The target was a nucleoside triphosphate pyrophosphohydrolase from Clostridiaceae.

Target sequence: MNKFDKTWEELKKKEKGETSVTQGLQRIPQFLPALTKAEKIQHKAALVGFDWDNIGDVCKKVEEEYKELLDECKSRNIKYIKEELGDLLFSIVNLARFLQVDPEEALNLTSKKFIKRFKFIEDNAKAMNKTLEEMTLEEMDKLWEKAKFQ

Starting minibinder: SAEERAEEFVRIVREQLGGDEISYEELMRAAERLLLPEVRVPAREMLRKYKVLADGDPEIGREYLEHEIDDFAMVSRADLRKMREAAQ

Co-folded model of the target and the binder:
Amino acid sequence: MNKFDKTWEELKKKEKGETSVTQGLQRIPQFLPALTKAEKIQHKAALVGFDWDNIGDVCKKVEEEYKELLDECKSRNIKYIKEELGDLLFSIVNLARFLQVDPEEALNLTSKKFIKRFKFIEDNAKAMNKTLEEMTLEEMDKLWEKAKFQ
Amino acid sequence: SAEERAEEFVRIVREQLGGDEISYEELMRAAERLLLPEVRVPAREMLRKYKVLADGDPEIGREYLEHEIDDFAMVSRADLRKMREAAQ
């Protein structure tokens, strides 16, 4: 959301000899994580006016994609379920973009939080002379809740 | 000149890429010190994304910065050429 963003992308397009928006989309580096690639795709499309008008419409799209995923689960066709799950993830990246939140960073933080809390469970099991397989789900759930305050 | 300062920023980034450690804070300070505002904004955005990716996977962060610094050097140099030509 800054005015230099569009100018910089236009200069980059010119210097790379890109003659279409699609060519620019195809040059997004393949090594990038999926959420980052989706974010870059959406950004490039937005620069030529292909974007949502407001966050409310984006939120409605996320709800729509979630409902479509649930409906597709009834079919039990993994190809269609995979497609609808991808559409949902892409819509969540759109929402993150409107919120000015980096979705890659947000997911990484949650993943790190999960690992930290899981280590707390594992450490407590060891202190109890139990393997994780010997722990009940109830015991692990209680430790998970306790880990929130560690 | 503005061109020389942008080239110095690129050199600093490439020097860190060739070494053992990449310091986000040092590169951000270099961008603030050296770059004109219109060049500084995309530079800071590049560095911020580098940090996000490197926090997830240092090798992905490094590869991202290697890729982006080449684009940055190309675009920043072309922009300065246009400014010089317009001044003639």
């Amino acid at each position: 959301m800054n005015k230099f963003d569009k100018t910089w992308e236009e200069l980059k397009k010119k210097e790379k000899g890109e003659t279409s928006v699609t060519q620019g989309l195809q040059r997004i580096p393949q090594f990038l994580p999926a959420l980052t690639k989706a974010e870059k795709i959406q950004h490039k499309a937005a620069l030529v006016g292909f974007d949502w008008d407001n966050i409310g419409d984006v939120c409605k799209k996320v709800e729509e994609e979630y409902k479509e995923l649930l409906d597709e689960c009834k079919s039990r066709n993994i190809k269609y379920i995979k497609e609808e799950l991808g559409d949902l993830l892409f819509s969540i990246v759109n929402l993150a973009r409107f919120l000015q939140v980096d979705p890659e960073e947000a997911l990484n933080l949650t993943s790190k939080k999960f690992i930290k809390r899981f280590k707390f469970i594992e450490d407590n099991a060891k202190a109890m002379n139990k393997t994780l397989e010997e722990m009940t789900l109830e015991e692990m759930d209680k430790l998970w809740e306790k880990a929130k305050f560690q | 000149s503005a061109e020389e300062r942008a080239e110095e920023f690129v050199r600093i980034v490439r020097e860190q890429l060739g070494g053992d450690e990449i310091s986000y804070e040092e590169l951000m300070r270099a961008a603030e010190r050296l770059l004109l505002p219109e060049v500084r904004v995309p530079a800071r955005e590049m560095l911020r994304k580098y940090k996000v990716l490197a926090d997830g996977d240092p090798e992905i962060g490094r590869e991202y910065l290697e890729h982006e610094i080449d684009d940055f050097a190309m675009v920043s140099r072309a922009d300065l050429r246009k400014m010089r030509e317009a001044a003639q």

All structures and outcomes here were computed rather than measured, by comparing predicted models of the interface.

## Variant 1: E45S

Glu45, on binder helix 3, hydrogen-bonded to the target's Asn2 but also sat near the like charge of its Asp5. Predicted affinity after E45S stood level with that of the starting design, which was retained.

Ser45 made no consistent contact, and the binder's His67 lost touch with target Phe31. Any relief from charge repulsion may have been offset by the lost hydrogen bond.

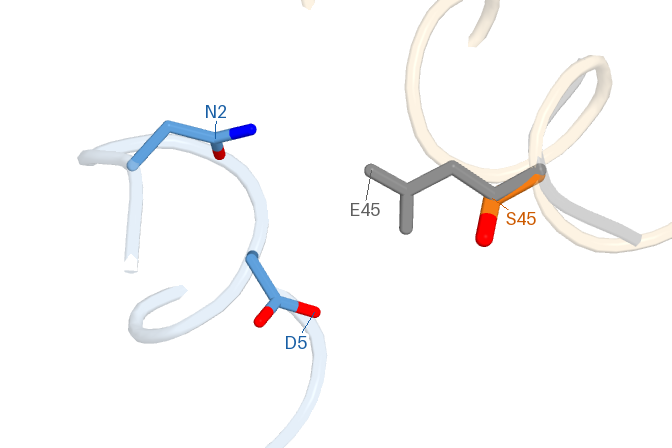
E45S beside target Asn2 and Asp5, with the old side chain in gray, the new one in orange and target residues in blue. Throughout, dashed lines are the polar contacts of just the one model drawn; a bond that most other predictions lack is treated as absent in the text.

## Variant 2: E38K

This change reversed the charge of Glu38, which lay on helix 3 against the target's Phe4. Set against the starting design, the variant came out even in modelled affinity and was not kept.

Lys38 rested on the same ring. Both side chains have a run of methylene groups, which probably mattered more to this contact than the charge at the tip.

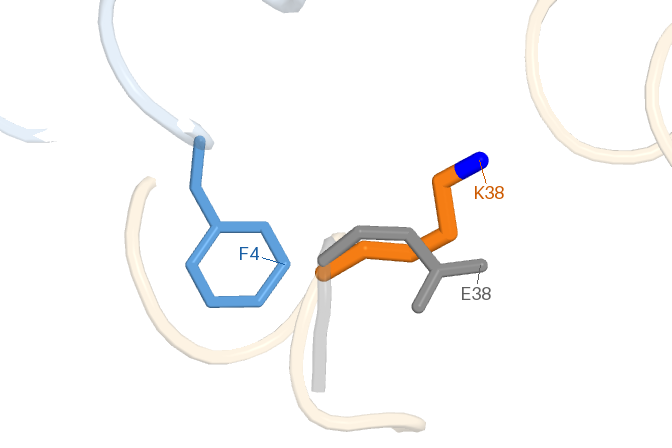
E38K next to the target's Phe4.

## Variant 3: L53K and D71G

Leu53 on helix 3 packed against target Pro33, while Asp71 on helix 4 touched target Lys12 and formed a salt bridge with target Lys16. In the prediction, L53K with D71G seemed to hurt binding badly, and the pair was dropped.

The binder could no longer be placed reliably, so there were no new contacts to read. Plausibly, lysine put a charge into a nonpolar contact, while glycine removed a salt bridge and loosened its helix. Either change, or both, could have been responsible.

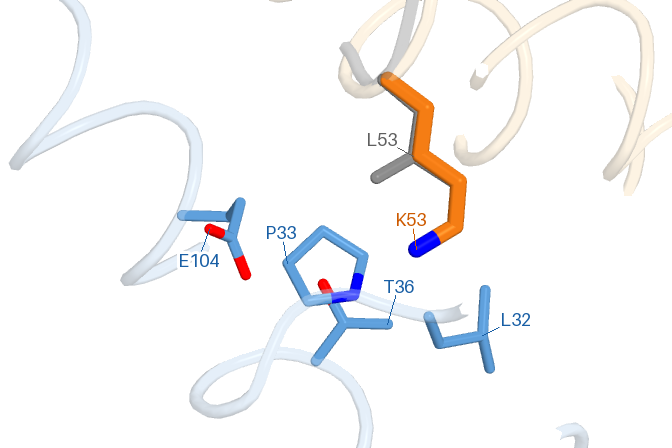
L53K, with the variant overlaid on the earlier design's pose, near target Leu32, Pro33, Thr36 and Glu104.

## Variant 4: F72K

Phe72, on binder helix 4, sat against the target's Trp8. Computed affinity after F72K fell below that of the starting design, so phenylalanine stayed.

Lys72 still reached Trp8, but the binder's Val39 and Pro42 both lost contact with that ring, and its His67 came away from target Phe31. A flexible, charged side chain likely unsettled the hydrophobic cluster around the tryptophan.

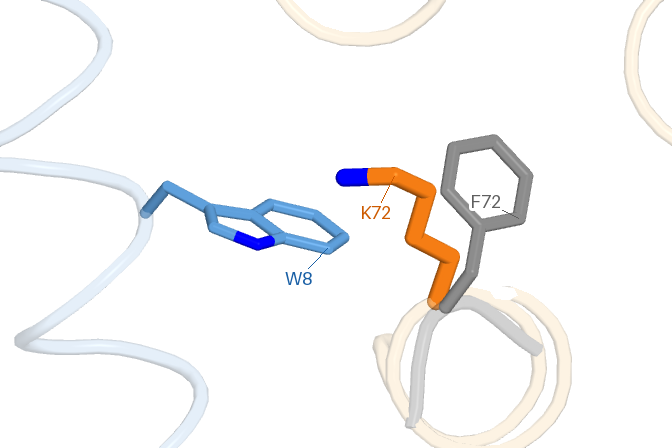
F72K beside the target's Trp8.

## Variant 5: P42K and M74R

Pro42 on helix 3 touched target Trp8, and Met74 on helix 4 lay across target Glu15 and Lys16. With both replaced by basic residues, predicted affinity came out even with the starting design, which remained the best design so far.

Lys42 packed against the target's Phe4 and Trp8 and paired with its Asp5, whereas Arg74 only grazed target Glu15. The binder's Val39, Val41 and Ala78 lost their respective contacts with target Trp8, Phe4 and Glu15. A gain at one site may have cancelled a loss at the other, though this variant alone could not show that.

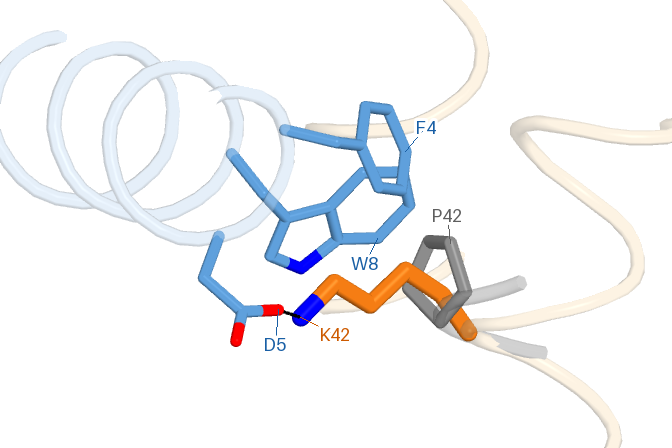
P42K among target Phe4, Asp5 and Trp8.

## Variant 6: E45K

Here lysine replaced the binder's Glu45, the residue that hydrogen-bonded to target Asn2 close to target Asp5. E45K looked binding-neutral in the model and was not carried forward.

Lys45 formed a salt bridge with Asp5 and gave up the hydrogen bond. Since glutamate, serine and lysine all fared alike, this position probably contributed little. Salt bridges often gain little overall, because both charges have to shed water to form them.

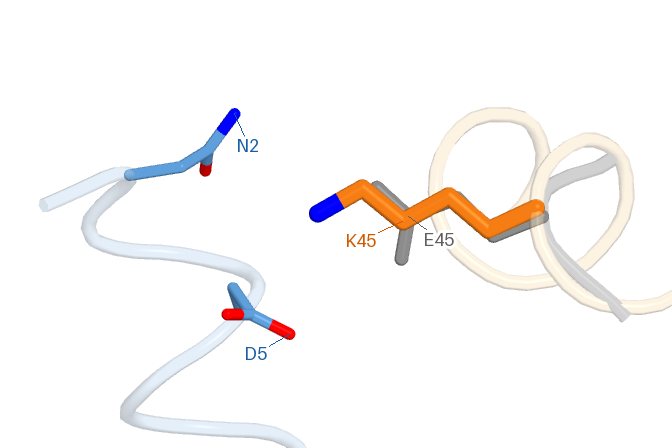
E45K near target Asn2 and Asp5.

## Variant 7: D79Y

Asp79, on binder helix 4, rested against the target's Leu11. Predicted affinity after D79Y stood above that of the starting design, making this the best design so far.

Tyr79 kept the Leu11 contact and also reached target Phe4. The binder's Pro42 picked up Phe4 too, and its Asp71 packed against target Lys16, while its Val39 and His67 lost target Trp8 and Phe31, respectively. The likely explanation was that an aromatic ring could span two hydrophobic side chains that a short carboxylate suited poorly.

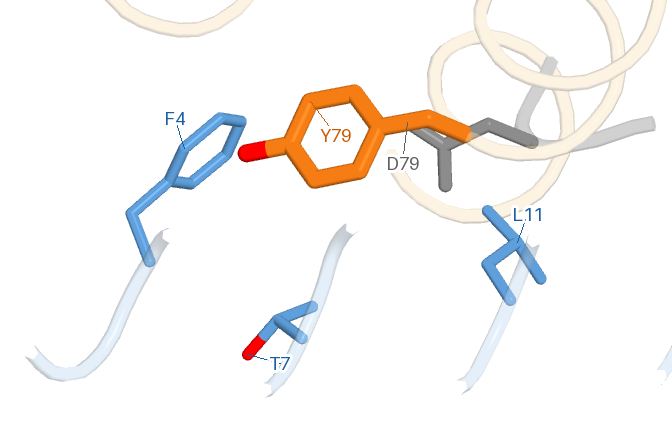
D79Y with target Phe4, Thr7 and Leu11.

## Variant 8: H67V

In the D79Y design, His67 on helix 4 touched the target's Pro29. The H67V variant, set against that design, came out even in computed affinity, and histidine was retained.

Val67 contacted target Phe31 instead. One modest contact on this target loop had apparently been traded for another of similar worth.

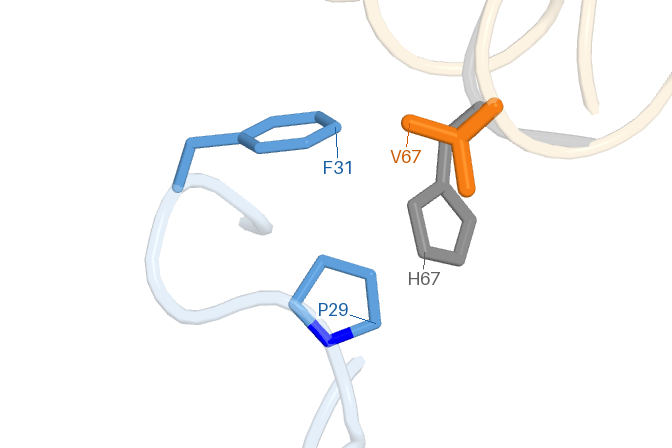
H67V beside target Pro29 and Phe31.

## Variant 9: P42A and I60E

The binder's Pro42 lay against target Phe4 and Trp8, and Ile60 on helix 4 against target Pro33. Taken together, P42A and I60E seemed to hurt predicted binding, and neither was kept.

Ala42 and Glu60 held the same partners, and the binder's Tyr79 even added target Thr7, so the contacts alone did not explain the drop. A carboxylate against the nonpolar proline ring was a reasonable suspect, but neither change was tested alone.

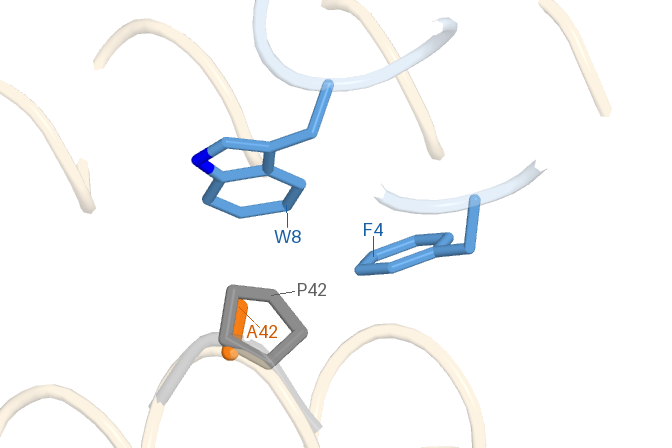
P42A next to target Phe4 and Trp8.

## Variant 10: K82I

Lys82, on binder helix 4, only brushed the target's Leu11 at this stage. Expected affinity after K82I was level with that of the best design so far, so lysine stayed.

Ile82 made equally light contact with Leu11. It probably sat too far toward the rim for extra hydrophobicity to matter.

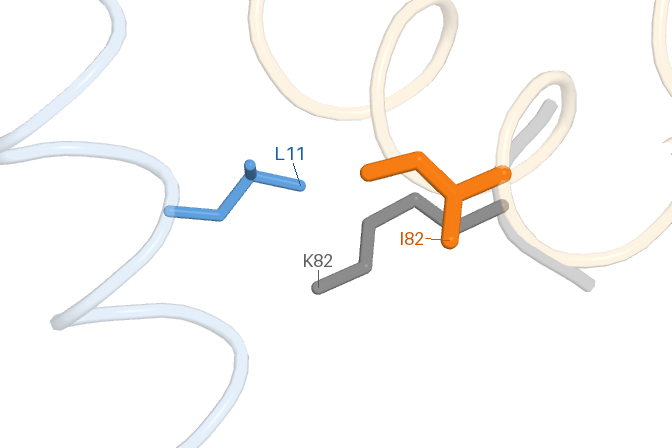
K82I near the target's Leu11.

## Variant 11: E63D

Glu63 on helix 4 leaned on the target's Phe31, and E63D shortened it by one methylene. Against the best design so far, modelled affinity came out even, and the change was set aside.

Asp63 still touched Phe31. Either way an acid faced an aromatic ring, which may be why length made little difference.

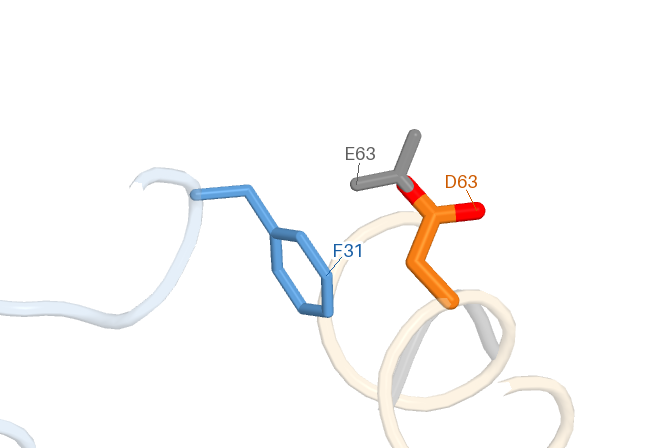
E63D beside the target's Phe31.

## Variant 12: V39L and E63M

Val39 on helix 3 had no stable target contact in the D79Y design, and the binder's Glu63 lay against target Phe31. V39L with E63M seemed to help binding in the prediction, and both joined D79Y in the best design so far.

Leu39 reached target Trp8, as did the binder's Ser76, while Met63 held on to Phe31. The longer leucine may have filled a gap beside the tryptophan, and methionine offered the phenyl ring an uncharged, polarizable partner. The credit could not be divided between them.

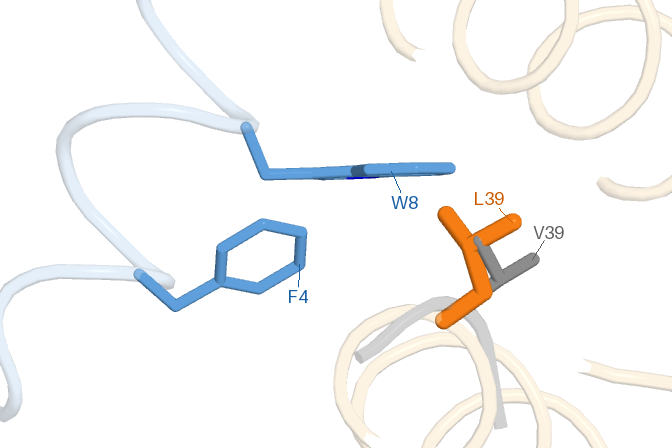
V39L with target Phe4 and Trp8.

## Variant 13: E38V

The binder's Glu38 still rested on target Phe4. Predicted affinity after E38V matched that of the best design so far, and glutamate was kept.

Val38 touched the same ring. Acidic, basic and nonpolar residues had now all served here, suggesting a peripheral contact that needed only some side-chain carbon.

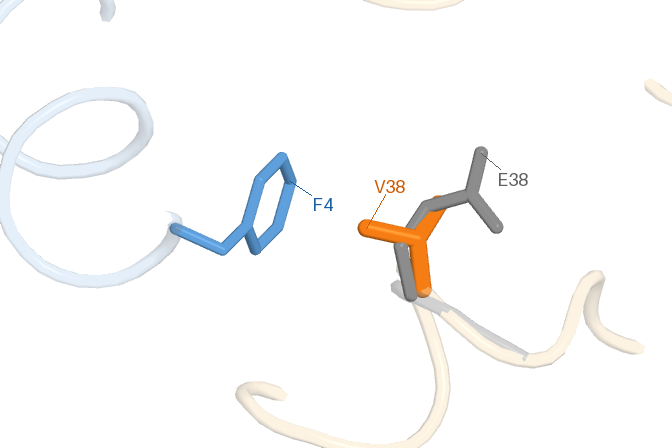
E38V next to the target's Phe4.

## Variant 14: F72L

This change replaced the binder's Phe72, against target Trp8, with a smaller aliphatic residue. The variant came out even with the best design so far in computed affinity and was not adopted.

Leu72 preserved the Trp8 contact, and no neighbouring contacts were lost. Read alongside F72K, although that was made in an earlier design, this suggested that the position needed hydrophobicity more than an aromatic ring.

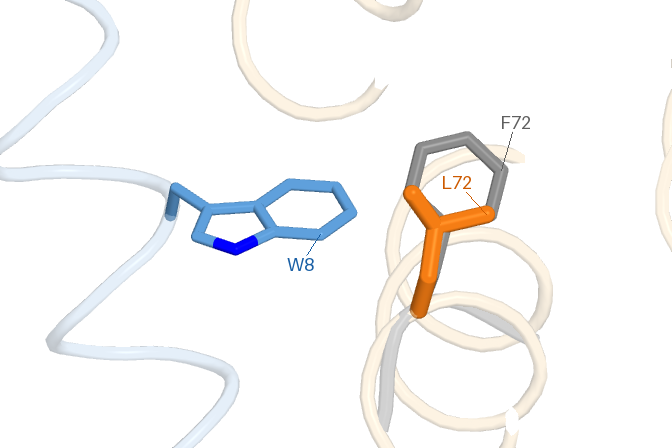
F72L beside the target's Trp8.

## Variant 15: P42K

The binder's Pro42, touching target Phe4 and Trp8, was changed to lysine, this time on its own. P42K seemed to help modelled binding and was added to the best design so far.

Lys42 kept both aromatic contacts and formed a salt bridge with target Asp5. Elsewhere, the binder's Arg48 paired with target Glu105, and its Ser76 left Trp8. Lysine likely fitted because its carbon chain could lie along the rings while its amine reached the acid, and removing proline may also have eased the helix. In variant 5, M74R might have masked this benefit, though that design also lacked the three changes adopted since.

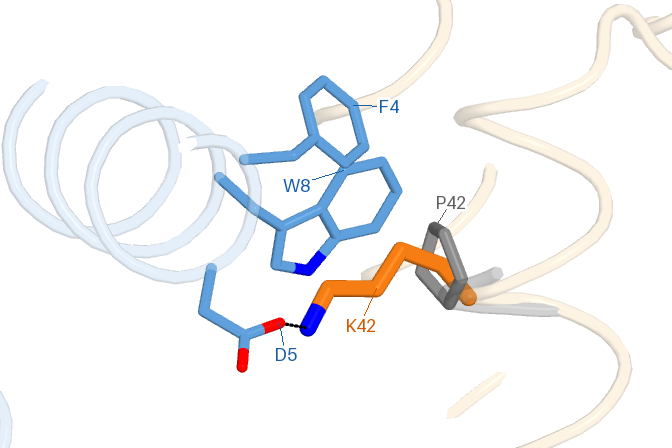
P42K with target Phe4, Asp5 and Trp8.

## Variant 16: K82L

By now the binder's Lys82 had no persistent contact with the target. Predicted affinity after K82L stood level with that of the best design so far, so the change was not kept.

Leu82 packed against target Leu11, while the salt bridge between binder Arg48 and target Glu105 disappeared. These may have cancelled, but given the similar result with isoleucine, position 82 more probably had little to offer.

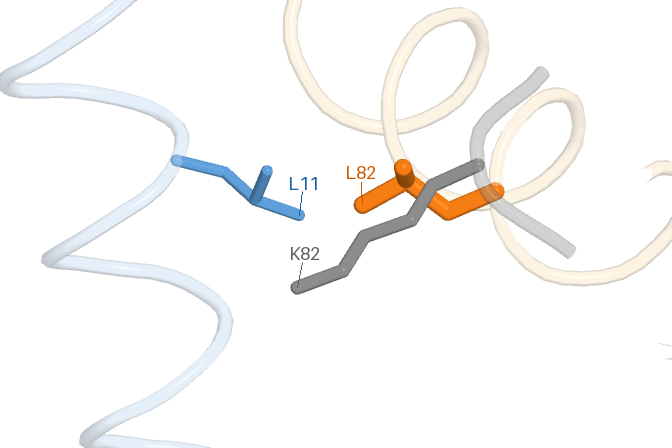
K82L near the target's Leu11.

## The final design

The best design overall was variant 15, carrying V39L, P42K, E63M and D79Y. Its predicted binding was far better than that of the start, and its interface was modelled with confidence.

Final sequence: SAEERAEEFVRIVREQLGGDEISYEELMRAAERLLLPELRVKAREMLRKYKVLADGDPEIGRMYLEHEIDDFAMVSRAYLRKMREAAQ

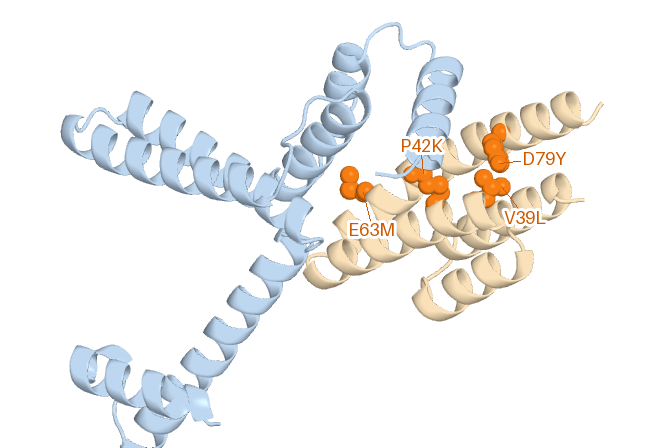
The whole final complex, with the target in pale blue, the binder in pale orange and the side chains that differ from the start as orange spheres.

## What this target wants from a binder

The predictions favored hydrophobic coverage of two target patches by binder helices 3 and 4. The helical patch of Phe4, Trp8 and Leu11 was met by the binder's Leu39, Phe72, Val75 and Tyr79. Tyrosine did better than aspartate at 79, and leucine could stand in at 72. Lysine suited binder position 42, where it met both rings and target Asp5. The second patch, the target loop from Pro29 to Pro33, was covered by the binder's largely nonpolar Leu53, Ile60, Met63, Tyr64 and His67.

Complementary charges flanked these patches. Binder Lys49 paired with target Glu39 and Asp102, and binder Arg48, Asp71 and Arg81 with target Glu105, Lys16 and Glu15, respectively, though none was tested alone. Binder positions 38, 45, 67 and 82 tolerated the changes tried without predicted gain.

The main thing the predictions disfavored was swapping a large hydrophobic residue on either patch for a charged one. That was clearest for lysine at binder position 72. Lysine at 53 and glutamate at 60 pointed the same way, but shared their losses with glycine at 71 and alanine at 42, respectively, so those changes deserve caution too.